# Shaping a nanobody interface on a ribonuclease P protein

The starting design was a 117-residue nanobody that lay across a largely helical face of the ribonuclease P protein component from *Desulfobotulus*. The structures and binding effects described here all come from computation, and none was measured in the laboratory.

Target sequence: MQGFFTKGDRLRKRGAFVKLSKTGTKVHSRYFLALFSGNAFSRPRVGITASRKVGNAVKRNRIKRLVREYFRTCGKMQVTGCLDIHVIAKREVVDQTSDRIFSSLQDLFEKIERRSGDLSA

Starting nanobody: QLQLVESGGGLVQAGGSMRLSCAASGSSSTKSDGWHRQAPGKQRELVAAILLGRGNYDDSVKGRFTISRDNTKNTVYLQMNSLKVEDTAVYYCARIEFTTDSATYYWGQGTQVTVSS

In silico complex, binder last:
Amino acid sequence: MQGFFTKGDRLRKRGAFVKLSKTGTKVHSRYFLALFSGNAFSRPRVGITASRKVGNAVKRNRIKRLVREYFRTCGKMQVTGCLDIHVIAKREVVDQTSDRIFSSLQDLFEKIERRSGDLSA
Amino acid sequence: QLQLVESGGGLVQAGGSMRLSCAASGSSSTKSDGWHRQAPGKQRELVAAILLGRGNYDDSVKGRFTISRDNTKNTVYLQMNSLKVEDTAVYYCARIEFTTDSATYYWGQGTQVTVSS
Repeated sequence: MQGFFTKGDRLRKRGAFVKLSKTGTKVHSRYFLALFSGNAFSRPRVGITASRKVGNAVKRNRIKRLVREYFRTCGKMQVTGCLDIHVIAKREVVDQTSDRIFSSLQDLFEKIERRSGDLSA
Repeated sequence: QLQLVESGGGLVQAGGSMRLSCAASGSSSTKSDGWHRQAPGKQRELVAAILLGRGNYDDSVKGRFTISRDNTKNTVYLQMNSLKVEDTAVYYCARIEFTTDSATYYWGQGTQVTVSS
């Protein structure tokens, strides 16, 4: 099956990222920070930042691929609200194994789920 | 090359239970396993997924279906309880294997589940 991560799953517009940076709820895991808030769409959407401070292009692309795969296979179903989510890789993520990266993402999305439930939105 | 073989499908009455199995040959990498289903005239949909021991479920099956993995047998299970006619579909197991620098997708051939009233 081609493409578990569809176009509609992607947070793309700068305005959505700016909104999240100003008003979004923040959570942390060992290797990631996330900012999130409710959206007016029928599904969760995710945007991913891995800056040059976390590695070269090959390493950054690997991190982005792993985050997208986590969202597609687990994270999308893990959150119950229609949320815009910005996932930001921390420097500590570089050269970590896939197991450790996924464990950190699982923790991150558990916190998103918990905090979104607390907001009653 | 990795092969996924589903088994356990068949005919069951509404309210009944069924257990699907998906056996995989050969892998030592990190895995995300899932079950998808496709009903007649509908698009294939993800039903359940398991990664690092945590199962996640579509809302339509929460509380009724349980995904689990036996790493010693390299086998993923879907326990389906309180089955409804609307659960009738071809069920496909899927695996994503992660290596240091890539991800590879594998699909089974599917197994028919038919829930009669």

Residues are numbered sequentially along each chain, without an antibody numbering scheme. The nanobody's CDR1 sat by target Asp99 and Phe102, while CDR2 covered Tyr70, Cys74, Met77 and Phe102. CDR3 ran along a charged helix bearing Arg62, Arg65, Glu69 and Arg72, and framework residues met the target's N-terminus and Met77. Each mutant was compared with the baseline, the best design up to that point.

## Polar contacts in CDR1 and CDR3

T30V replaced the nanobody's Thr30, which hydrogen-bonded to target Asp99 and rested against Phe102. The substitution was predicted to be damaging, and the model could not place the mutant reliably. Valine has nearly the shape of threonine but no hydroxyl, so loss of the hydrogen bond is a likely cause.

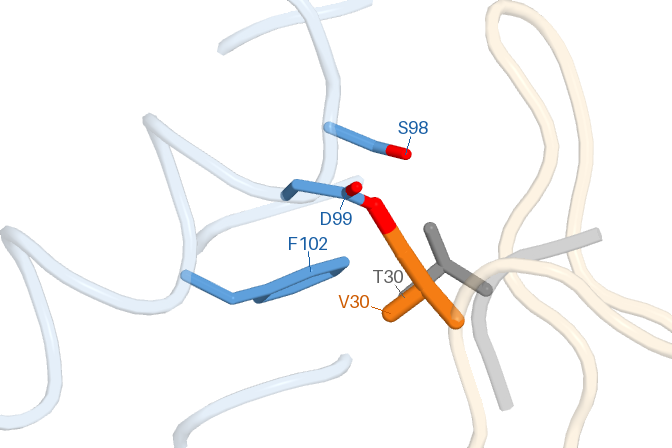
T30V is shown near Ser98, Asp99 and Phe102, with the old side chain gray, the new one orange and target residues blue. In every panel, a dashed line is a polar contact in that particular model; the discussion ignores those that don't recur across predictions.

Y105F removed the hydroxyl of CDR3 Tyr105, a residue that touched target Phe4 and hydrogen-bonded to Glu69 and Arg72. By the model, this mutant was less likely to bind. No dependable structure emerged, but a wholly nonpolar ring may have been a poor neighbor for those charged side chains.

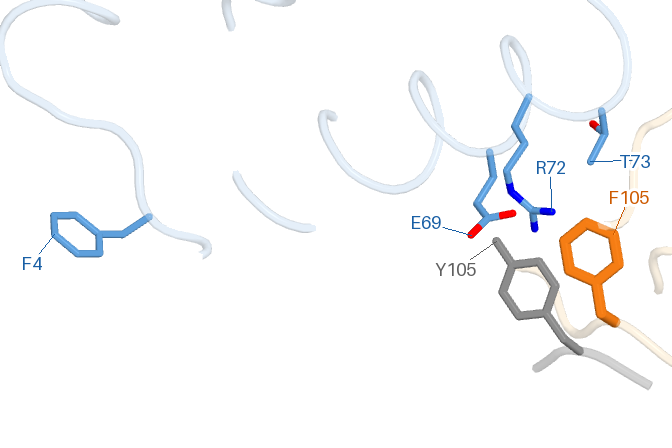
Y105F is shown with target Phe4, Glu69, Arg72 and Thr73.

T30K put a long, positive side chain in place of the threonine that bonded to target Asp99. It was predicted to destabilize the complex, so the starting design remained the baseline. The binding geometry was uncertain. Although lysine can pair with aspartate, both substitutions at this position suggest a preference for a short side chain with a hydroxyl.

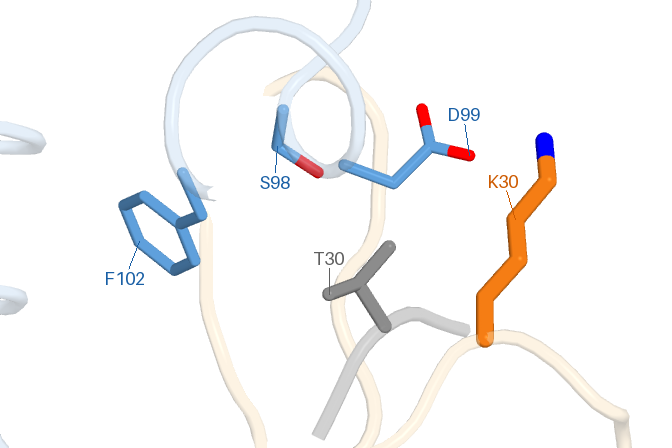
T30K appears beside target Ser98, Asp99 and Phe102.

## CDR3 along the charged helix

T100Y enlarged nanobody Thr100, which met target Arg62 through a backbone hydrogen bond. This substitution was predicted to be advantageous and entered the baseline. Tyr100 kept the bond and also lay against Arg62. An aromatic ring offers arginine a broad contact surface, which probably accounts for the gain.

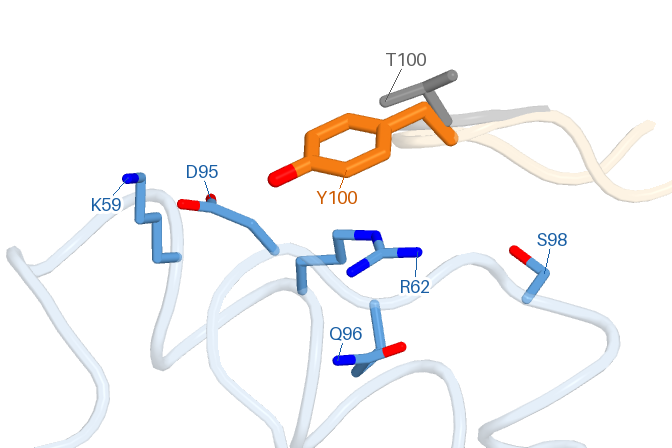
T100Y is drawn among target Lys59, Arg62, Asp95, Gln96 and Ser98.

A103N gave an amide to nanobody Ala103, which had no consistent target contact in the new baseline. The model predicted strong stabilization of the complex, and the substitution was carried forward with T100Y. Asn103 nestled against target Arg65 and hydrogen-bonded to it.

Neighboring contacts changed too. Nanobody Thr99 and Tyr100 gained backbone hydrogen bonds to Arg65, and Phe98 gained contact with target Leu66. The backbone bonds from Tyr100 to Arg62 and from nanobody Asp101 to Arg65 disappeared, as did the contact of Ile96 with target Thr73. The large effect may reflect the loop settling around Arg65.

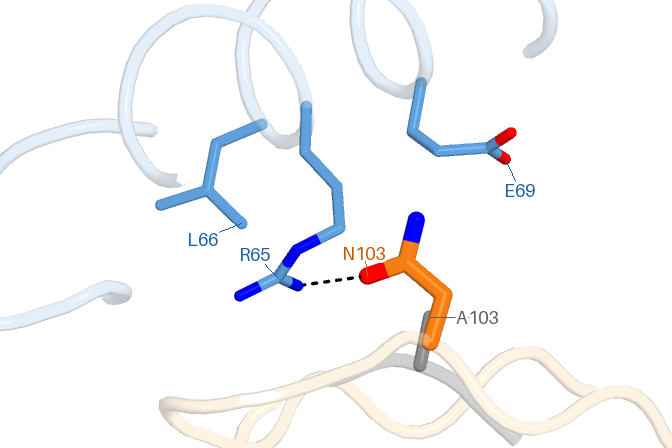
A103N is shown facing target Arg65, Leu66 and Glu69.

N103D turned the amide that bonded to target Arg65 into a carboxylate of similar size. The change was predicted to be damaging and was not kept. Asp103 formed a salt bridge with Arg65 but sat close to the negative Glu69, against which nanobody Tyr105 no longer rested. Repulsion probably outweighed the new attraction.

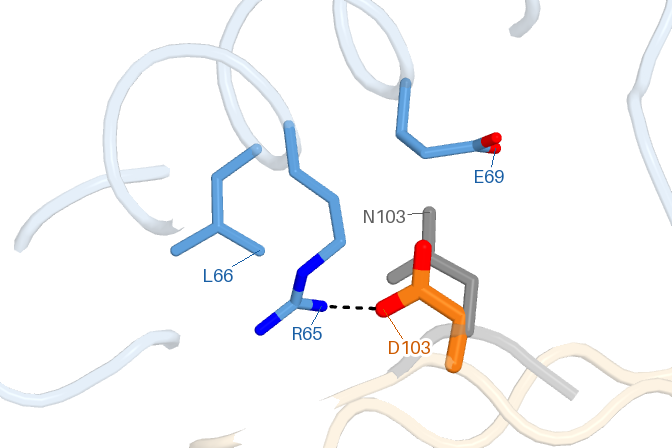
N103D is shown with target Arg65, Leu66 and Glu69.

## CDR2 and the middle of CDR3

A49L added bulk at CDR2 Ala49, which only grazed target Thr73 and Met77. The mutant was far less likely to bind, by the model, and alanine stayed. With no trustworthy structure, the cause is uncertain, but the space around the methyl group may have been too small for leucine.

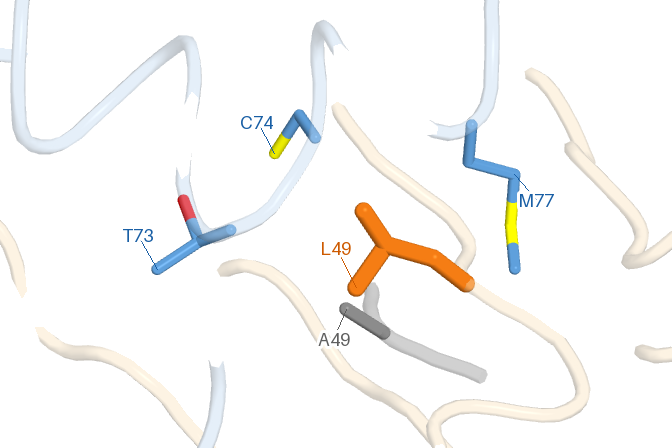
A49L appears next to target Thr73, Cys74 and Met77.

N103R exchanged nanobody Asn103, the partner of target Arg65, for a positive residue. It was predicted to destabilize the complex severely, and asparagine was retained. Arg103 made a salt bridge with target Glu69 but brought its charge close to Arg65. Nanobody Thr99, Tyr100 and Ser102 lost their backbone bonds to Arg65, and earlier bonds to target Ser98, Arg62 and Arg65 returned, from Thr99, Tyr100 and Asp101 respectively. Between oppositely charged neighbors, either charge apparently pays a penalty that a neutral amide avoids.

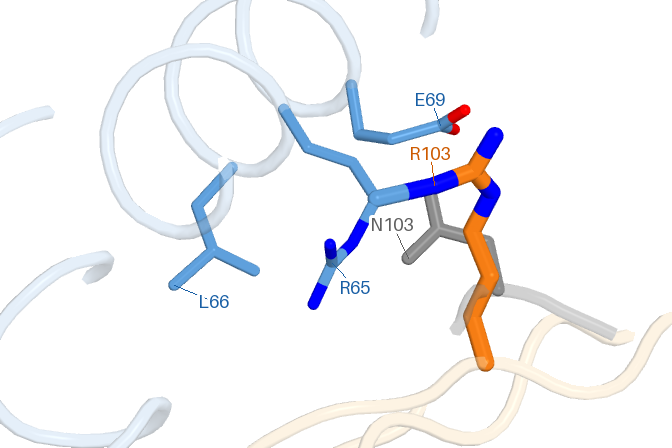
N103R is drawn beside target Arg65, Leu66 and Glu69.

L52I moved the branch point of CDR2 Leu52, which contacted target Asp99, Phe102 and Ser103. The substitution was predicted to be tolerated, leaving the baseline unchanged. Ile52 still met Phe102 and Ser103 and traded Asp99 for Gln106, so the two isomers seemingly covered this surface about equally well.

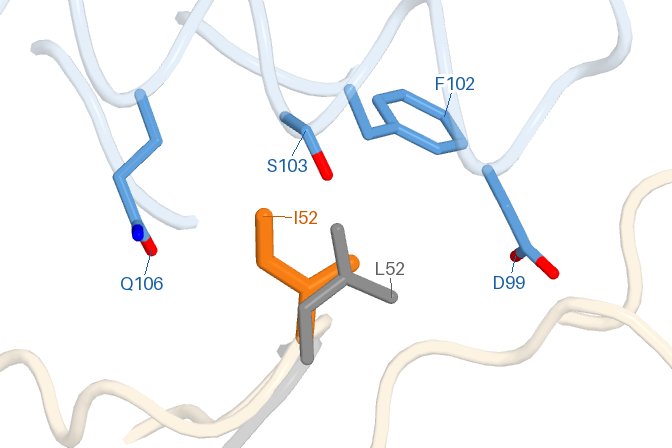
L52I is shown with target Asp99, Phe102, Ser103 and Gln106.

F98Q replaced the ring of CDR3 Phe98, which lay against target Leu66, Glu69 and Phe102. This was predicted to be highly damaging, and phenylalanine remained. The model found no convincing arrangement for the complex. A flexible, polar glutamine presumably could not match the ring's hydrophobic contact with Leu66 and Phe102.

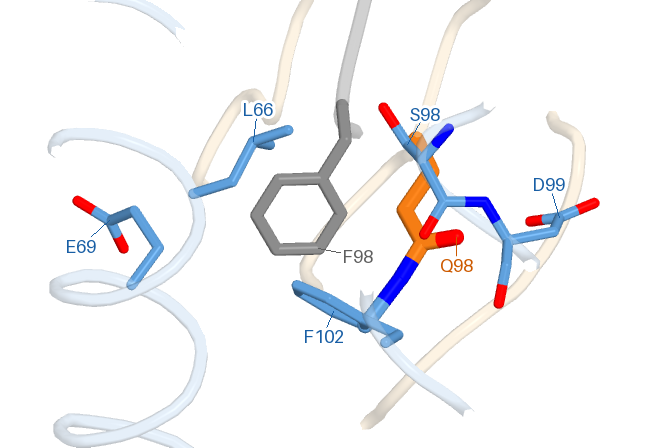
F98Q appears among target Leu66, Glu69, Ser98, Asp99 and Phe102.

## Around target Thr73 and Glu69

S32I placed a larger, nonpolar residue at CDR1 Ser32, which made only glancing contact with target Thr73. By the model, the mutant was more likely to bind, and it became the baseline. Ile32 fitted against Thr73, while nanobody Asn103 gained a hydrogen bond to target Glu69. Isoleucine probably filled space that serine had left open.

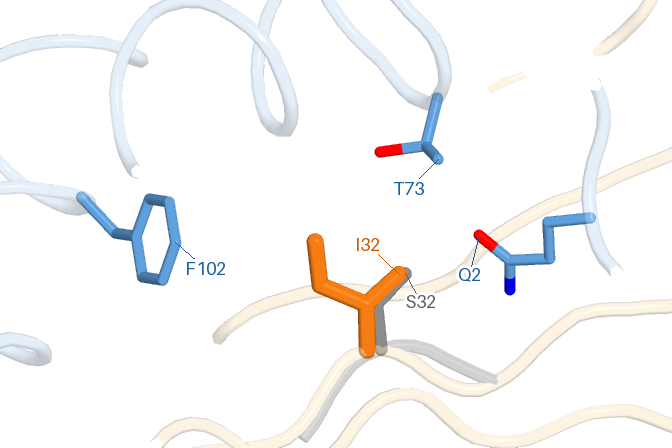
S32I is drawn with target Gln2, Thr73 and Phe102.

Y105T shortened nanobody Tyr105, which in this baseline leaned on target Glu69 and hydrogen-bonded to it. Predicted stability was about the same, and the substitution was not adopted. Thr105 had no persistent target contact, suggesting that the tyrosine's contacts were dispensable by this stage. Y105F had been tested before the other CDR3 substitutions, when the interface may have depended more on this position.

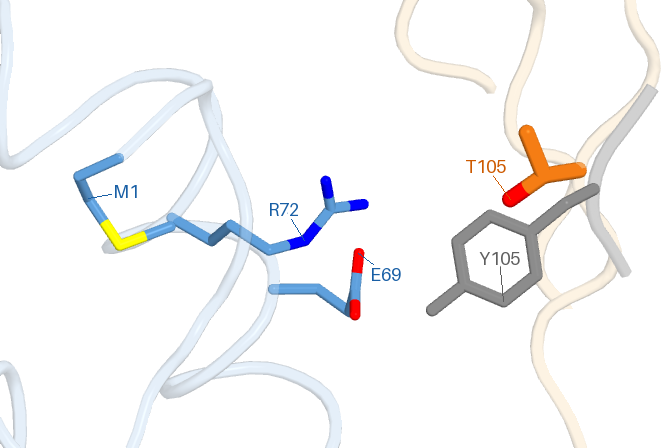
Y105T is shown near target Met1, Glu69 and Arg72.

I96V trimmed a carbon from CDR3 Ile96, then in contact with target Glu69. The mutant was about as likely to bind, by the model, and isoleucine stayed. Valine still reached Glu69, so the extra carbon apparently contributed little.

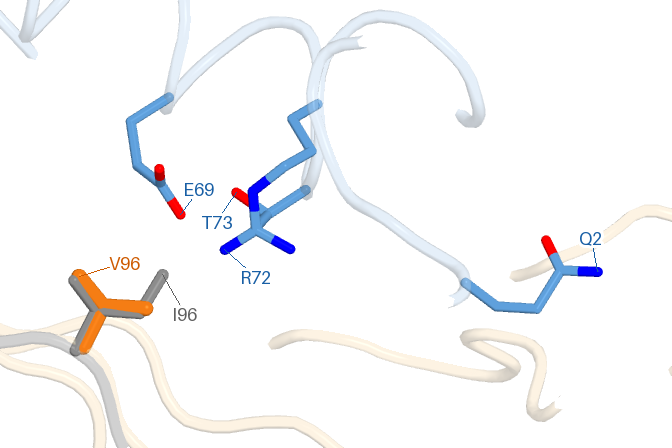
I96V appears with target Gln2, Glu69, Arg72 and Thr73.

Y105Q swapped the tyrosine bonded to target Glu69 for a flexible amide. It was predicted to be tolerated but was not carried forward. Gln105 merely brushed target Arg72, and hydrogen bonds from nanobody Thr99 to Arg65 and from Asn103 to Glu69 were lost. The contacts do not explain why these losses cost so little.

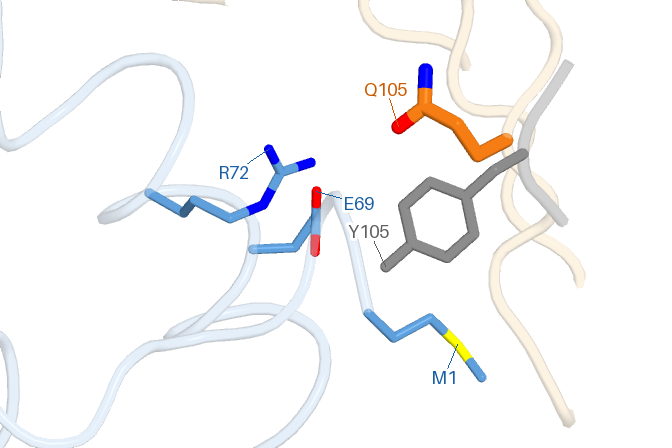
Y105Q is drawn near target Met1, Glu69 and Arg72.

## CDR2 from target Met77 to Gln106

A49M introduced a long, unbranched side chain where nanobody Ala49 lightly touched target Thr73 and Met77. The model predicted marked destabilization, and the baseline stood. Met49 reached target Cys74, and new contacts arose at nanobody Ile32, Ile96 and Tyr100. However, Thr30 lost its hydrogen bond to target Asp99 and its contact with Ser98 and Phe102. Together with A49L, this suggests that bulk here pushes the nanobody out of position.

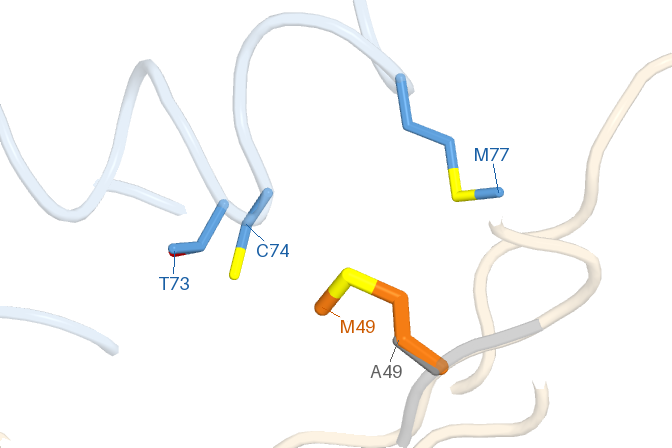
A49M is shown by target Thr73, Cys74 and Met77, with the old nanobody superimposed on the new pose.

R54K preserved the charge of CDR2 Arg54, which lay along target Gln78 and Gln106. The substitution was predicted to be neutral, and arginine was kept. Lys54 touched Gln106 but not Gln78, while nanobody Leu51 gained a backbone hydrogen bond to Gln106 that may have compensated.

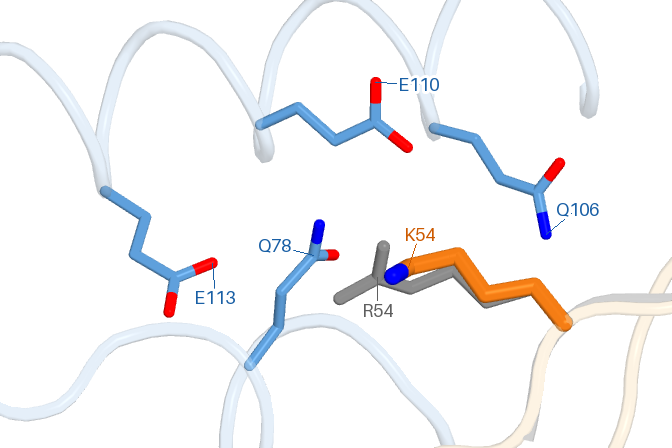
R54K appears beside target Gln78, Gln106, Glu110 and Glu113.

## The interface as a whole

The best design was S32I + T100Y + A103N. Its interface was modelled with confidence, and it was predicted to be far more likely to bind than the starting nanobody.

Final nanobody: QLQLVESGGGLVQAGGSMRLSCAASGSSSTKIDGWHRQAPGKQRELVAAILLGRGNYDDSVKGRFTISRDNTKNTVYLQMNSLKVEDTAVYYCARIEFTYDSNTYYWGQGTQVTVSS

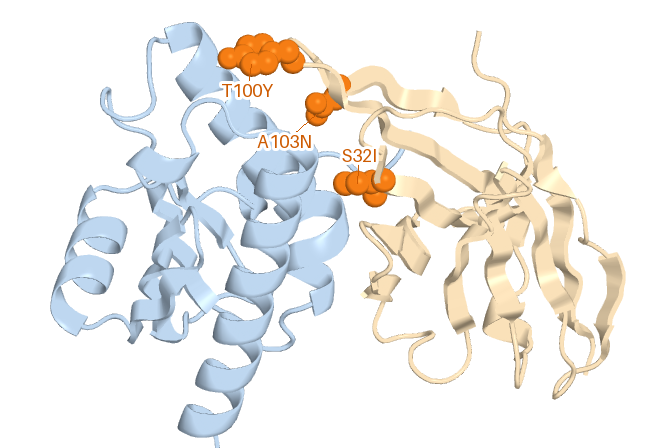
The final complex is shown with the target pale blue, the nanobody pale orange and the side chains that differ from the start as orange spheres.

On this target, the predictions favor a binder that combines hydrophobic coverage with neutral hydrogen-bonding groups. Binder Phe98 supplies a ring for target Leu66 and Phe102, with Leu51 and either leucine or isoleucine at 52 covering the adjoining surface, and Ile32 meeting target Thr73. Along the charged helix, they favor tyrosine at binder position 100 against Arg62 and, above all, asparagine at 103 between Arg65 and Glu69. Position 30 is best served, among the residues tried, by threonine bonding to target Asp99.

Binder positions 54 and 96 accept conservative substitutions, and 105 accepts smaller polar residues in the final background. The changes to avoid, by the model, are bulk at 49, either charge at 103, a polar replacement for the ring at 98, loss of the hydroxyl at 30 and, at least in the starting background, phenylalanine at 105.